Q: What is the target?

A: It is the cell division protein FtsB from Actinoplanes, possibly just one domain of it. The site is a helical surface mixing charged and nonpolar side chains, drawn from residues 6 to 20 and 43 to 65.

Q: The target sequence is: MGAEPDQLELDQKIADLEAQVQGLRSRIGERADGPTDAAEASLLLTEIAEQEAILAALTARRDEIKERPVR

The starting nanobody is: QVQLQESGGGLVQAGGSLRLSCAASGSFIELLTMGWYRQAPGKEREFVATISSRGNTNYADSVKGRFTISRDNAKNTVYLQMNSLKPEDTAVYYCAVGYSFLARSPSSFEYWGQGTQVTVSS

Structure prediction before any mutation:
Amino acid sequence: MGAEPDQLELDQKIADLEAQVQGLRSRIGERADGPTDAAEASLLLTEIAEQEAILAALTARRDEIKERPVR
Amino acid sequence: QVQLQESGGGLVQAGGSLRLSCAASGSFIELLTMGWYRQAPGKEREFVATISSRGNTNYADSVKGRFTISRDNAKNTVYLQMNSLKPEDTAVYYCAVGYSFLARSPSSFEYWGQGTQVTVSS
């Protein structure tokens, strides 16, 4: 019952965050837009790791909702 | 969904200290980045500090060394310890929640508190 609004919102957050992480990962490989030194690269990699952890948690929540056996 | 409640603002003399708090509630809030922004009259909302759930921090240059952001993950509460306050620190301070600790744009944050006034007299 309460899964429909929560699930739609969760799907939207996952999609948004996937796009954001993809953009950050693309910056690692780009010369014009990428990091300019080792310290900047380290911060960008840390940011990616932080956002990937959030993405993993949201995805696990979505999978839990889809696999609930009862209601 | 996410609810934010700031506290700790007030009037203080230059050189003084204040500690702001922001209690957060909501789904998966313990994994999100929390931060502080401020807005002085007639100015745009400006980045102050952020802290990720794993403790990675980012500060505006104007507050570095004077302000310290911290969080208590058990209480989902972020704090801003403000020392050596100056009249230019006068503003409404906003708590914010989002995904990025490195981005400074307010557009990187999804949820905002109502704000708490900090006034620093000379």
């Amino acid at each position: 019952m309460g899964a429909e609004p929560d699930q739609l919102e969760l799907d939207q957050k996952i999609a948004d965050l996937e796009a954001q992480v993809q953009g950050l990962r693309s910056r690692i490989g780009e010369r014009a837009d990428g990091p300019t030194d080792a310290a900047e690269a380290s911060l960008l990699l840390t940011e990616i790791a932080e956002q990937e952890a959030i993405l993993a948690a949201l995805t696990a929540r979505r999978d839990e909702i889809k696999e609930r056996p009862v209601r | 969904q996410v609810q934010l409640q700031e506290s700790g603002g007030g009037l203080v003399q230059a050189g003084g200290s204040l500690r702001l708090s922001c209690a957060a509630s909501g789904s998966f809030i313990e994994l999100l980045t929390m931060g502080w922004y401020r807005q002085a009259p007639g100015k745009e909302r400006e980045f102050v500090a952020t802290i990720s759930s794993r403790g990675n921090t980012n500060y505006a240059d104007s507050v570095k060394g004077r302000f310290t952001i911290s969080r208590d993950n058990a209480k989902n509460t972020v704090y801003l310890q403000m020392n050596s306050l100056k009249p230019e620190d006068t503003a409404v301070y906003y708590c914010a929640v989002g995904y990025s600790f490195l981005a400074r744009s307010p557009s990187s944050f999804e949820y905002w508190g109502q704000g708490t006034q900090v006034t620093v007299s000379s």

How should I read the outcomes?

A: Every structure is a model, and every verdict on binding is a prediction drawn from the modeled interface, not a measurement. Numbering is sequential along each chain, with no antibody scheme. Each variant is compared with the parent sequence, the best design so far.

Q: What does Y99F do in the nanobody's CDR3?

A: It ranks about level, so the parent sequence stays. Tyr99 rests against the target's Leu17. Phe99 keeps that contact and adds Ile54, suggesting the hydroxyl is dispensable beside these nonpolar residues.

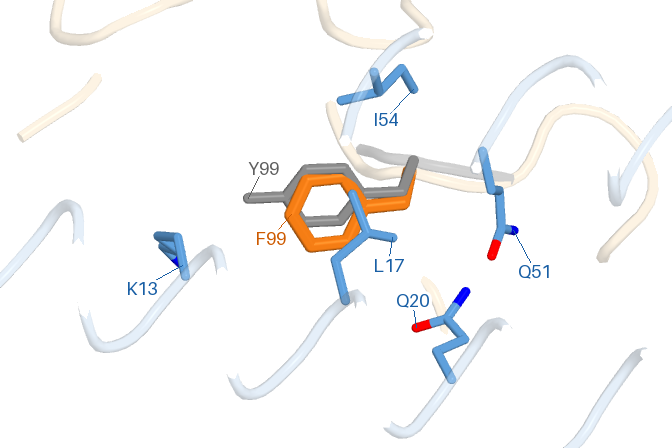
Y99F near the target's Leu17 and Ile54, with the old side chain gray, the new one orange and target residues blue. These views use one predicted model apiece and draw its polar contacts as dashes; a bond that most other predictions lack is treated as absent in the text.

Q: And adding a hydroxyl with F101Y, also in CDR3?

A: That is predicted to be harmful. Phe101 lies against the target's Thr46, Glu47 and Glu50, and its backbone hydrogen-bonds to Glu47. The variant cannot be placed reliably, perhaps because the hydroxyl lacks room.

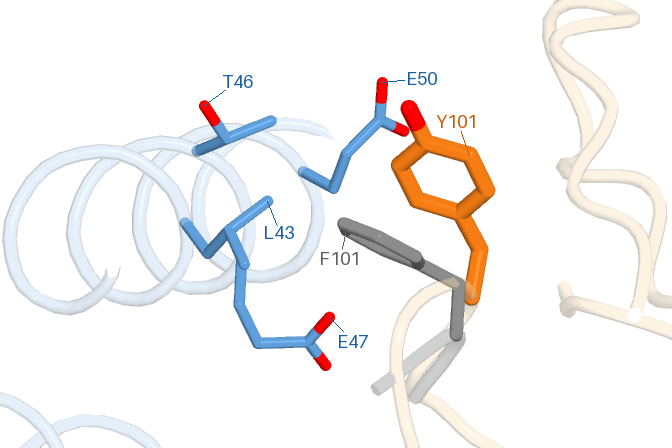
F101Y with the target's Thr46, Glu47 and Glu50.

Q: What about S100N next door?

A: Predicted affinity falls. Ser100 hydrogen-bonds to the target's Glu47, whereas the asparagine variant has no dependable binding model. The larger amide may fit this spot poorly.

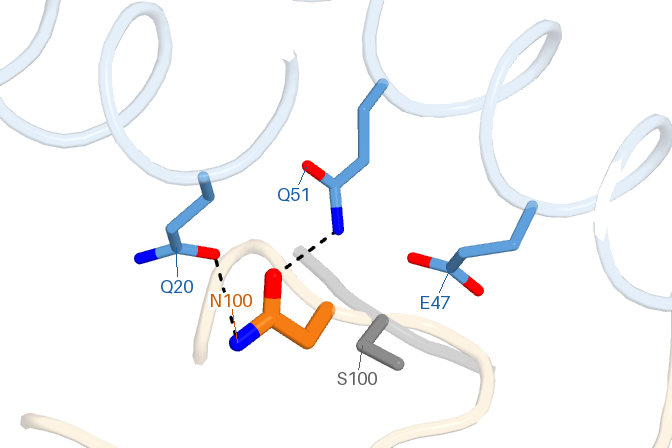
S100N with the target's Gln20, Glu47 and Gln51.

Q: How does a larger ring fare, with F28W in CDR1?

A: It is predicted to be harmless but no improvement, so Phe28 stays. Phenylalanine touches the target's Lys13 and Leu58, while tryptophan keeps Leu58 and trades Lys13 for Leu10. Either ring seems to suit this largely nonpolar patch.

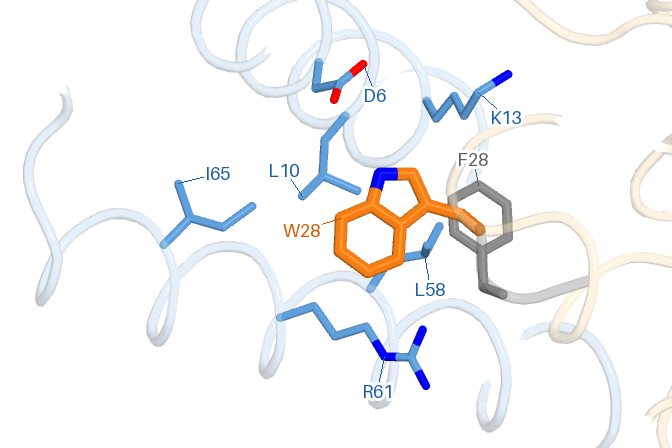
F28W with the target's Leu10, Lys13 and Leu58.

Q: What happens with R54N in CDR2?

A: Predicted affinity holds steady, and the parent sequence is kept. Arg54 leans on the target's Glu50, and Asn54 adds a hydrogen bond to it. That may be offset in CDR1, where Phe28 leaves the target's Lys13 and Leu31 leaves Ala57.

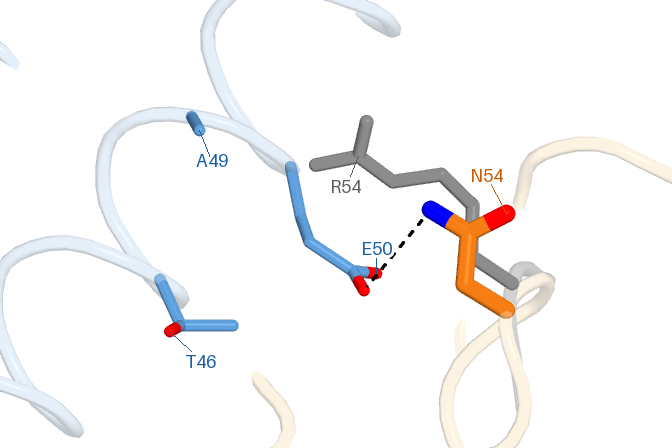
R54N beside the target's Glu50.

Q: And a charge in CDR3, with Y99E?

A: This is computed to be unfavorable. Tyrosine's ring covers the target's Leu17, but with glutamate no arrangement is convincing. Since phenylalanine is tolerated, the likely problem is replacing a ring with a carboxylate against nonpolar surface.

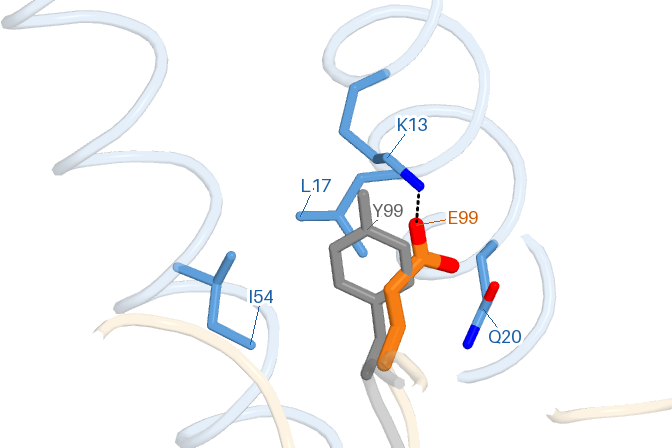
Y99E with the target's Leu17 and Ile54.

Q: Does S53T in CDR2 change anything?

A: The ranking is essentially unchanged, so it is not adopted. Serine and threonine both just graze the target's Glu50. The binder's Phe28 loses contact with the target's Lys13, at no evident cost.

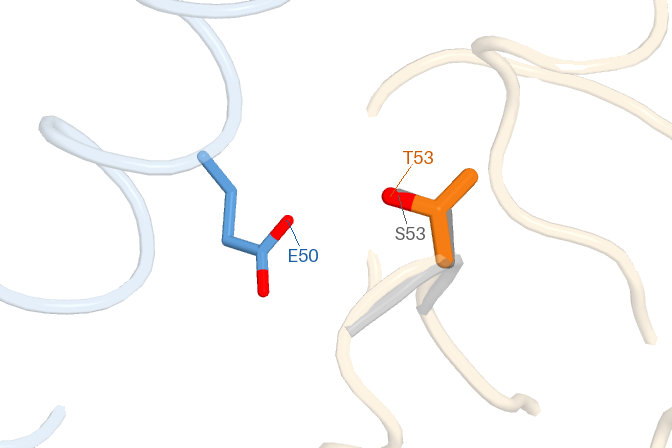
S53T near the target's Glu50.

Q: What about N56H in the same loop?

A: It ranks lower. Asn56 hydrogen-bonds to the target's Glu50, and the histidine variant's placement is uncertain. A bulkier ring may be unable to reproduce the amide's bonding geometry.

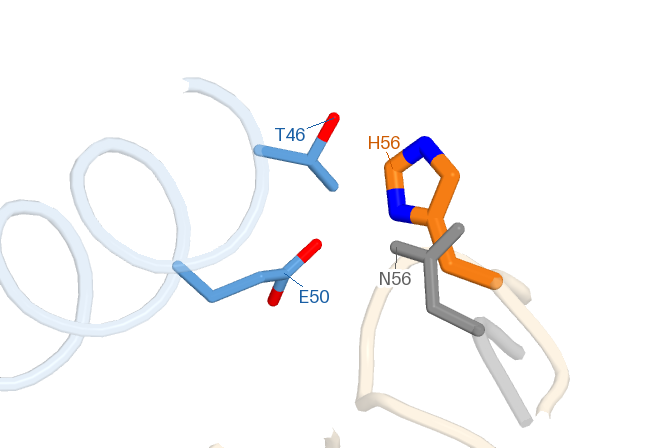
N56H with the target's Thr46 and Glu50.

Q: How does S53R in CDR2 fare?

A: Predicted affinity rises, and this becomes the parent sequence. The contacts do not explain it: arginine, like serine, only brushes the target's Glu50, and the binder's Phe28 lets go of Lys13. Longer-range attraction to the acidic helix is one possibility.

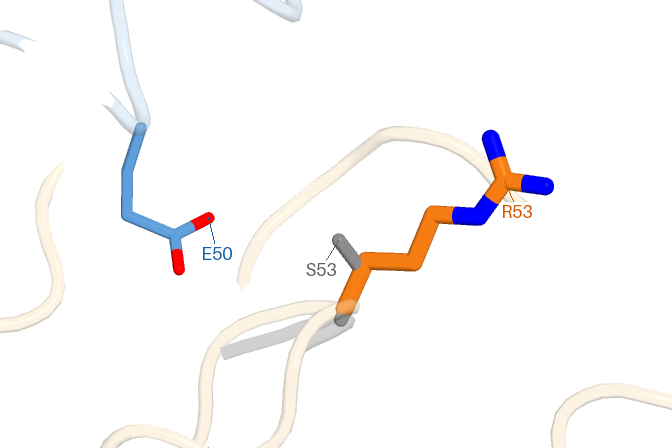
S53R near the target's Glu50.

Q: What does Y111H do in CDR3?

A: It is computed to be neutral and is not kept. Tyr111 hydrogen-bonds to the target's Lys13, while the shorter histidine makes no lasting contact. The binder's Leu32 also leaves the target's Ile54. Neither interaction appears essential here.

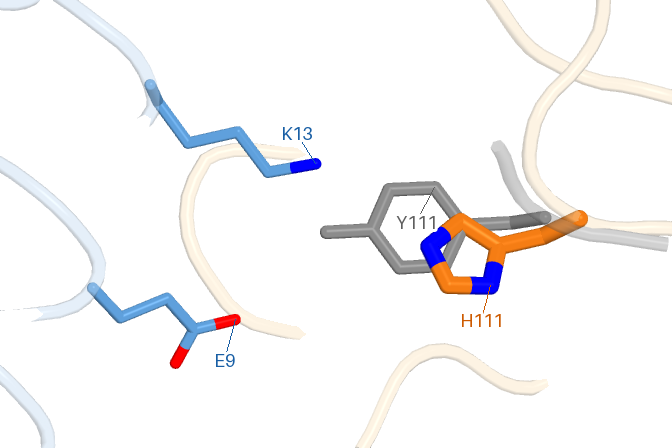
Y111H with the target's Glu9 and Lys13.

Q: And L31I in CDR1?

A: It ranks alongside the parent sequence, which stays. Leu31 touches the target's Ala57, and isoleucine reaches Ile54 and Leu58 as well. The wider nonpolar contact brings no predicted gain.

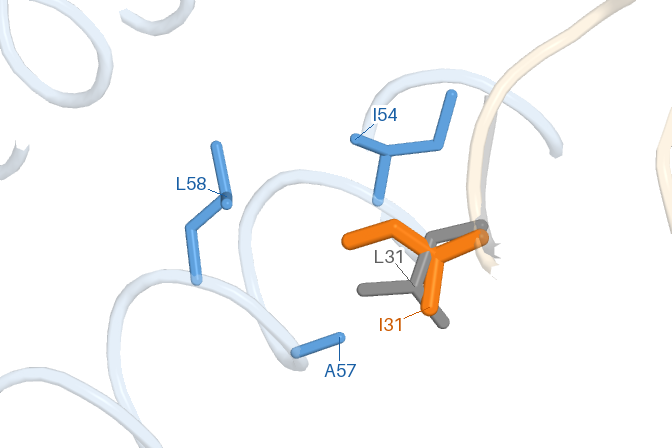
L31I with the target's Ile54, Ala57 and Leu58.

Q: What does Y99F do with Arg53 present?

A: It is now predicted to be helpful and is carried forward. Tyr99 here touches the target's Leu17 and Ile54, whereas Phe99 touches Leu17 and Lys13. The binder's Ser27 gains a backbone hydrogen bond to the target's Arg61, and Phe28 shifts from Arg61 to Glu9 and Lys13. The binder's Leu32 loses Ile54, and Tyr111 loses its bond to Lys13. The benefit may lie in this resettling, which would help explain why it depends on the parent sequence.

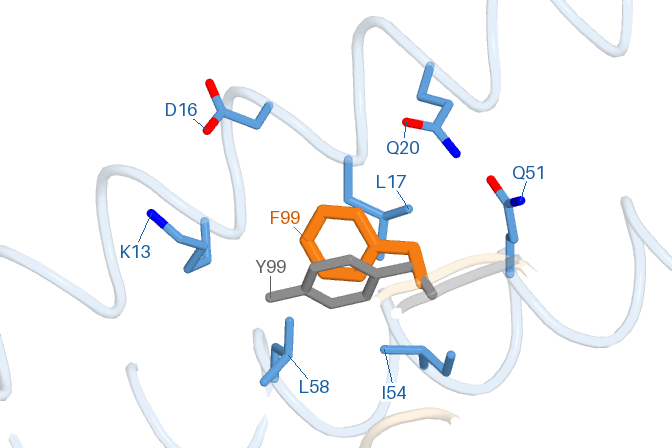
Y99F with the target's Lys13, Leu17 and Ile54.

Q: What about E30G in CDR1?

A: The variant ranks higher and becomes the parent sequence. Glu30 forms a salt bridge with the target's Arg61, and glycine makes no persistent contact, so contacts alone do not account for the result. Glycine's flexibility may help the loop settle, or losing a negative charge may suit this acidic target.

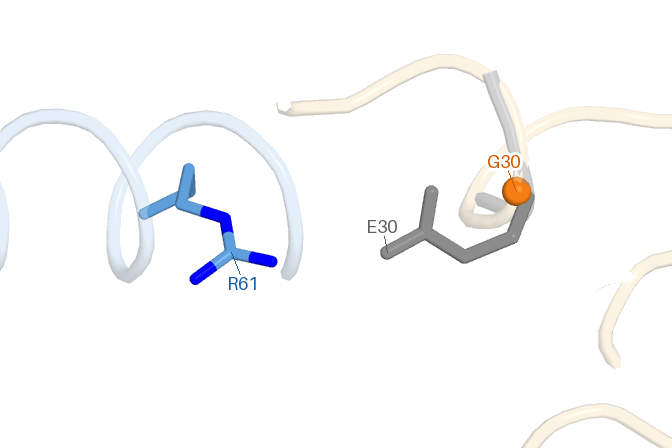
E30G near the target's Arg61.

Q: How does L32Y in that loop turn out?

A: Predicted affinity drops. Leu32 sits against the target's Leu58, while tyrosine instead hydrogen-bonds to Lys13. The binder's Leu31 and Phe99 gain contact with Ile54, but Ser27 loses its bond to Arg61, Tyr111 its bond to Glu9, and Arg54 its contact with Ala53. The larger, more polar side chain probably displaces its neighbors.

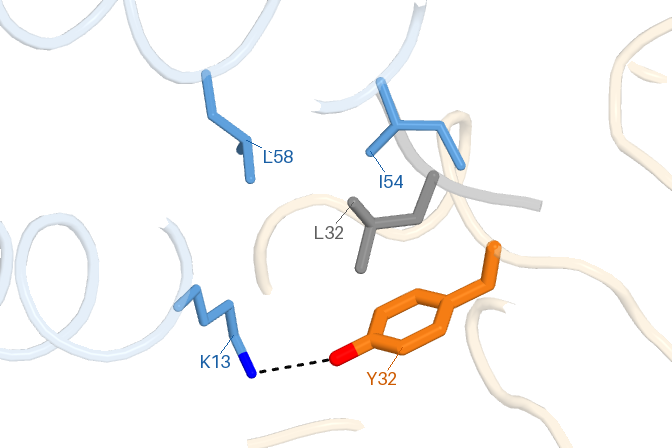
L32Y with the target's Lys13, Ile54 and Leu58.

Q: And L31I on the current parent sequence?

A: This time it is computed to be unfavorable. Leu31 now touches the target's Ala57, Leu58 and Arg61. Isoleucine swaps Arg61 for Ile54, and the binder's Arg54 leaves the target's Ala53. Isoleucine meets the same residues as before, so the difference may be that leucine now has more to lose.

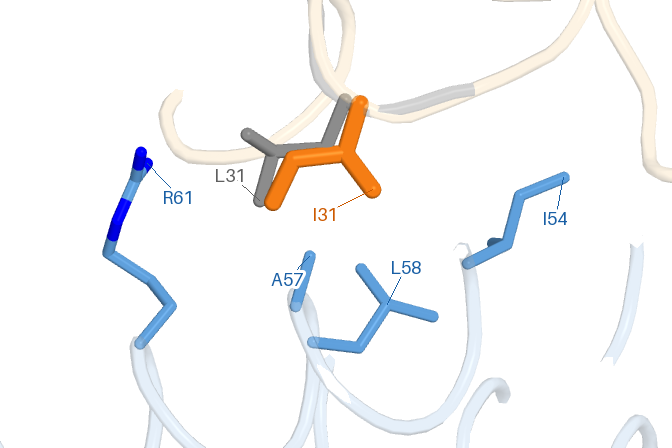
L31I with the target's Ile54, Ala57, Leu58 and Arg61.

Q: What does S27T do in CDR1?

A: It ranks far lower. Ser27 bonds to the target's Arg61 through its backbone, and the threonine variant yields no trustworthy complex. Branching next to the backbone may disturb the loop shape that this bond needs.

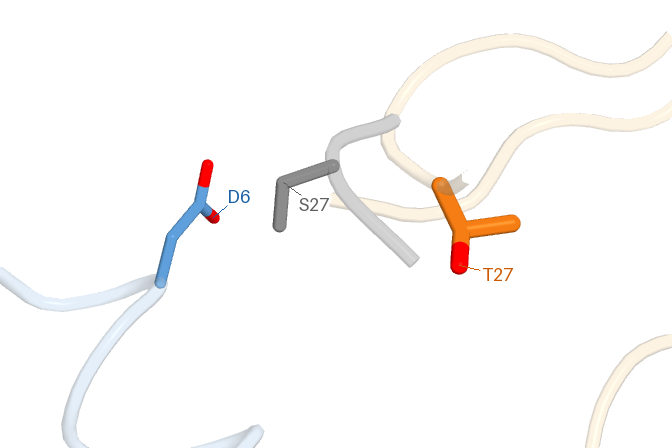
S27T, with the variant laid onto the earlier design's pose, near the target's Asp6.

Q: And R53G in CDR2?

A: Predicted affinity falls sharply. Arg53 by now rests on the target's Ala57, whereas glycine scarcely meets Glu50. The binder's Ser27 loses its bond to Arg61, and Phe28 moves from Glu9 and Leu10 to Arg61, while Leu32 and Phe99 pick up Ile54. Arginine's reach and charge, which serine and threonine also lack, may help hold the nanobody in position.

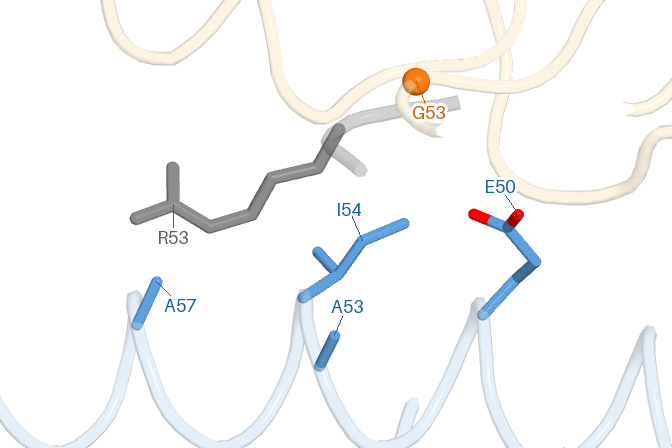
R53G with the target's Glu50 and Ala57.

Q: What about S52A in the same loop?

A: It is computed to be favorable and is kept. Alanine still touches the target's Glu50 but gives up serine's hydrogen bond to it. The binder's Leu102 gains contact with Thr46, while Ser100 loses its bond to Glu47 and Arg54 no longer packs against Glu50. The contacts offer no clear reason, though the hydroxyl may be redundant with the binder's Asn56 also bonding to Glu50.

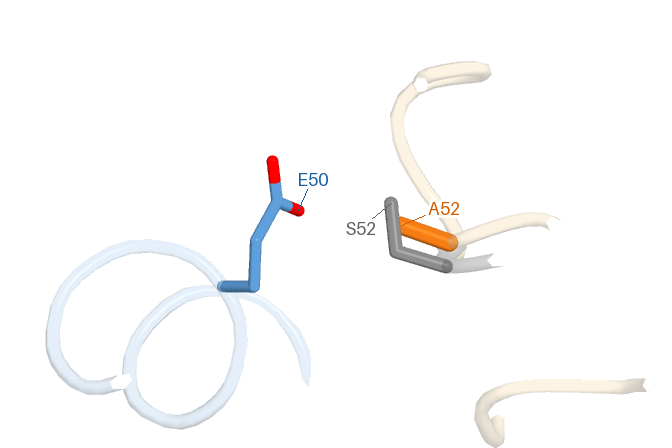
S52A beside the target's Glu50.

Q: Which design is best overall?

A: The one combining E30G, S52A, S53R and Y99F. It ranks far higher than the start, with a moderately confident predicted interface.

Its sequence is: QVQLQESGGGLVQAGGSLRLSCAASGSFIGLLTMGWYRQAPGKEREFVATIARRGNTNYADSVKGRFTISRDNAKNTVYLQMNSLKPEDTAVYYCAVGFSFLARSPSSFEYWGQGTQVTVSS

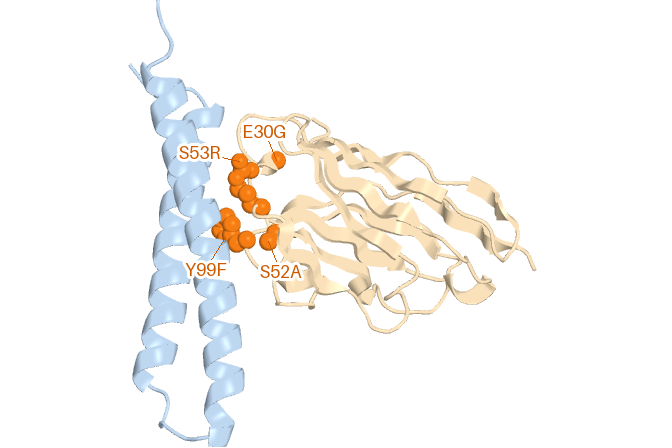
The whole final complex, with the target pale blue, the binder pale orange and side chains that differ from the start as orange spheres.

Q: What does this target want from a binder?

A: The predictions favor nonpolar side chains over its leucine-rich surface. The binder's Phe28 meets the target's Glu9, Leu10, Lys13 and Leu58, Leu31 and Leu32 adjoin Leu58, and Phe99 covers Leu17 and Lys13.

Near the target's Glu47 and Glu50, they favor hydrogen-bond donors and positive charge. The backbones of the binder's Phe101 and Leu102 bond to Glu47, while Asn56 bonds to Glu50 and Arg54 forms a salt bridge with it. Arg53 is preferred against the target's Ala57. Elsewhere, the binder's Ser27 backbone holds Arg61, Glu110 pairs with Lys13, and Tyr111 bonds to Glu9.

Small residues are favored at binder positions 30 and 52, even at the cost of a salt bridge or hydrogen bond. The predictions disfavor the bulkier replacements tried at 27, 32, 56, 100 and 101, glutamate at 99, glycine at 53 and, once the other changes accumulate, isoleucine at 31.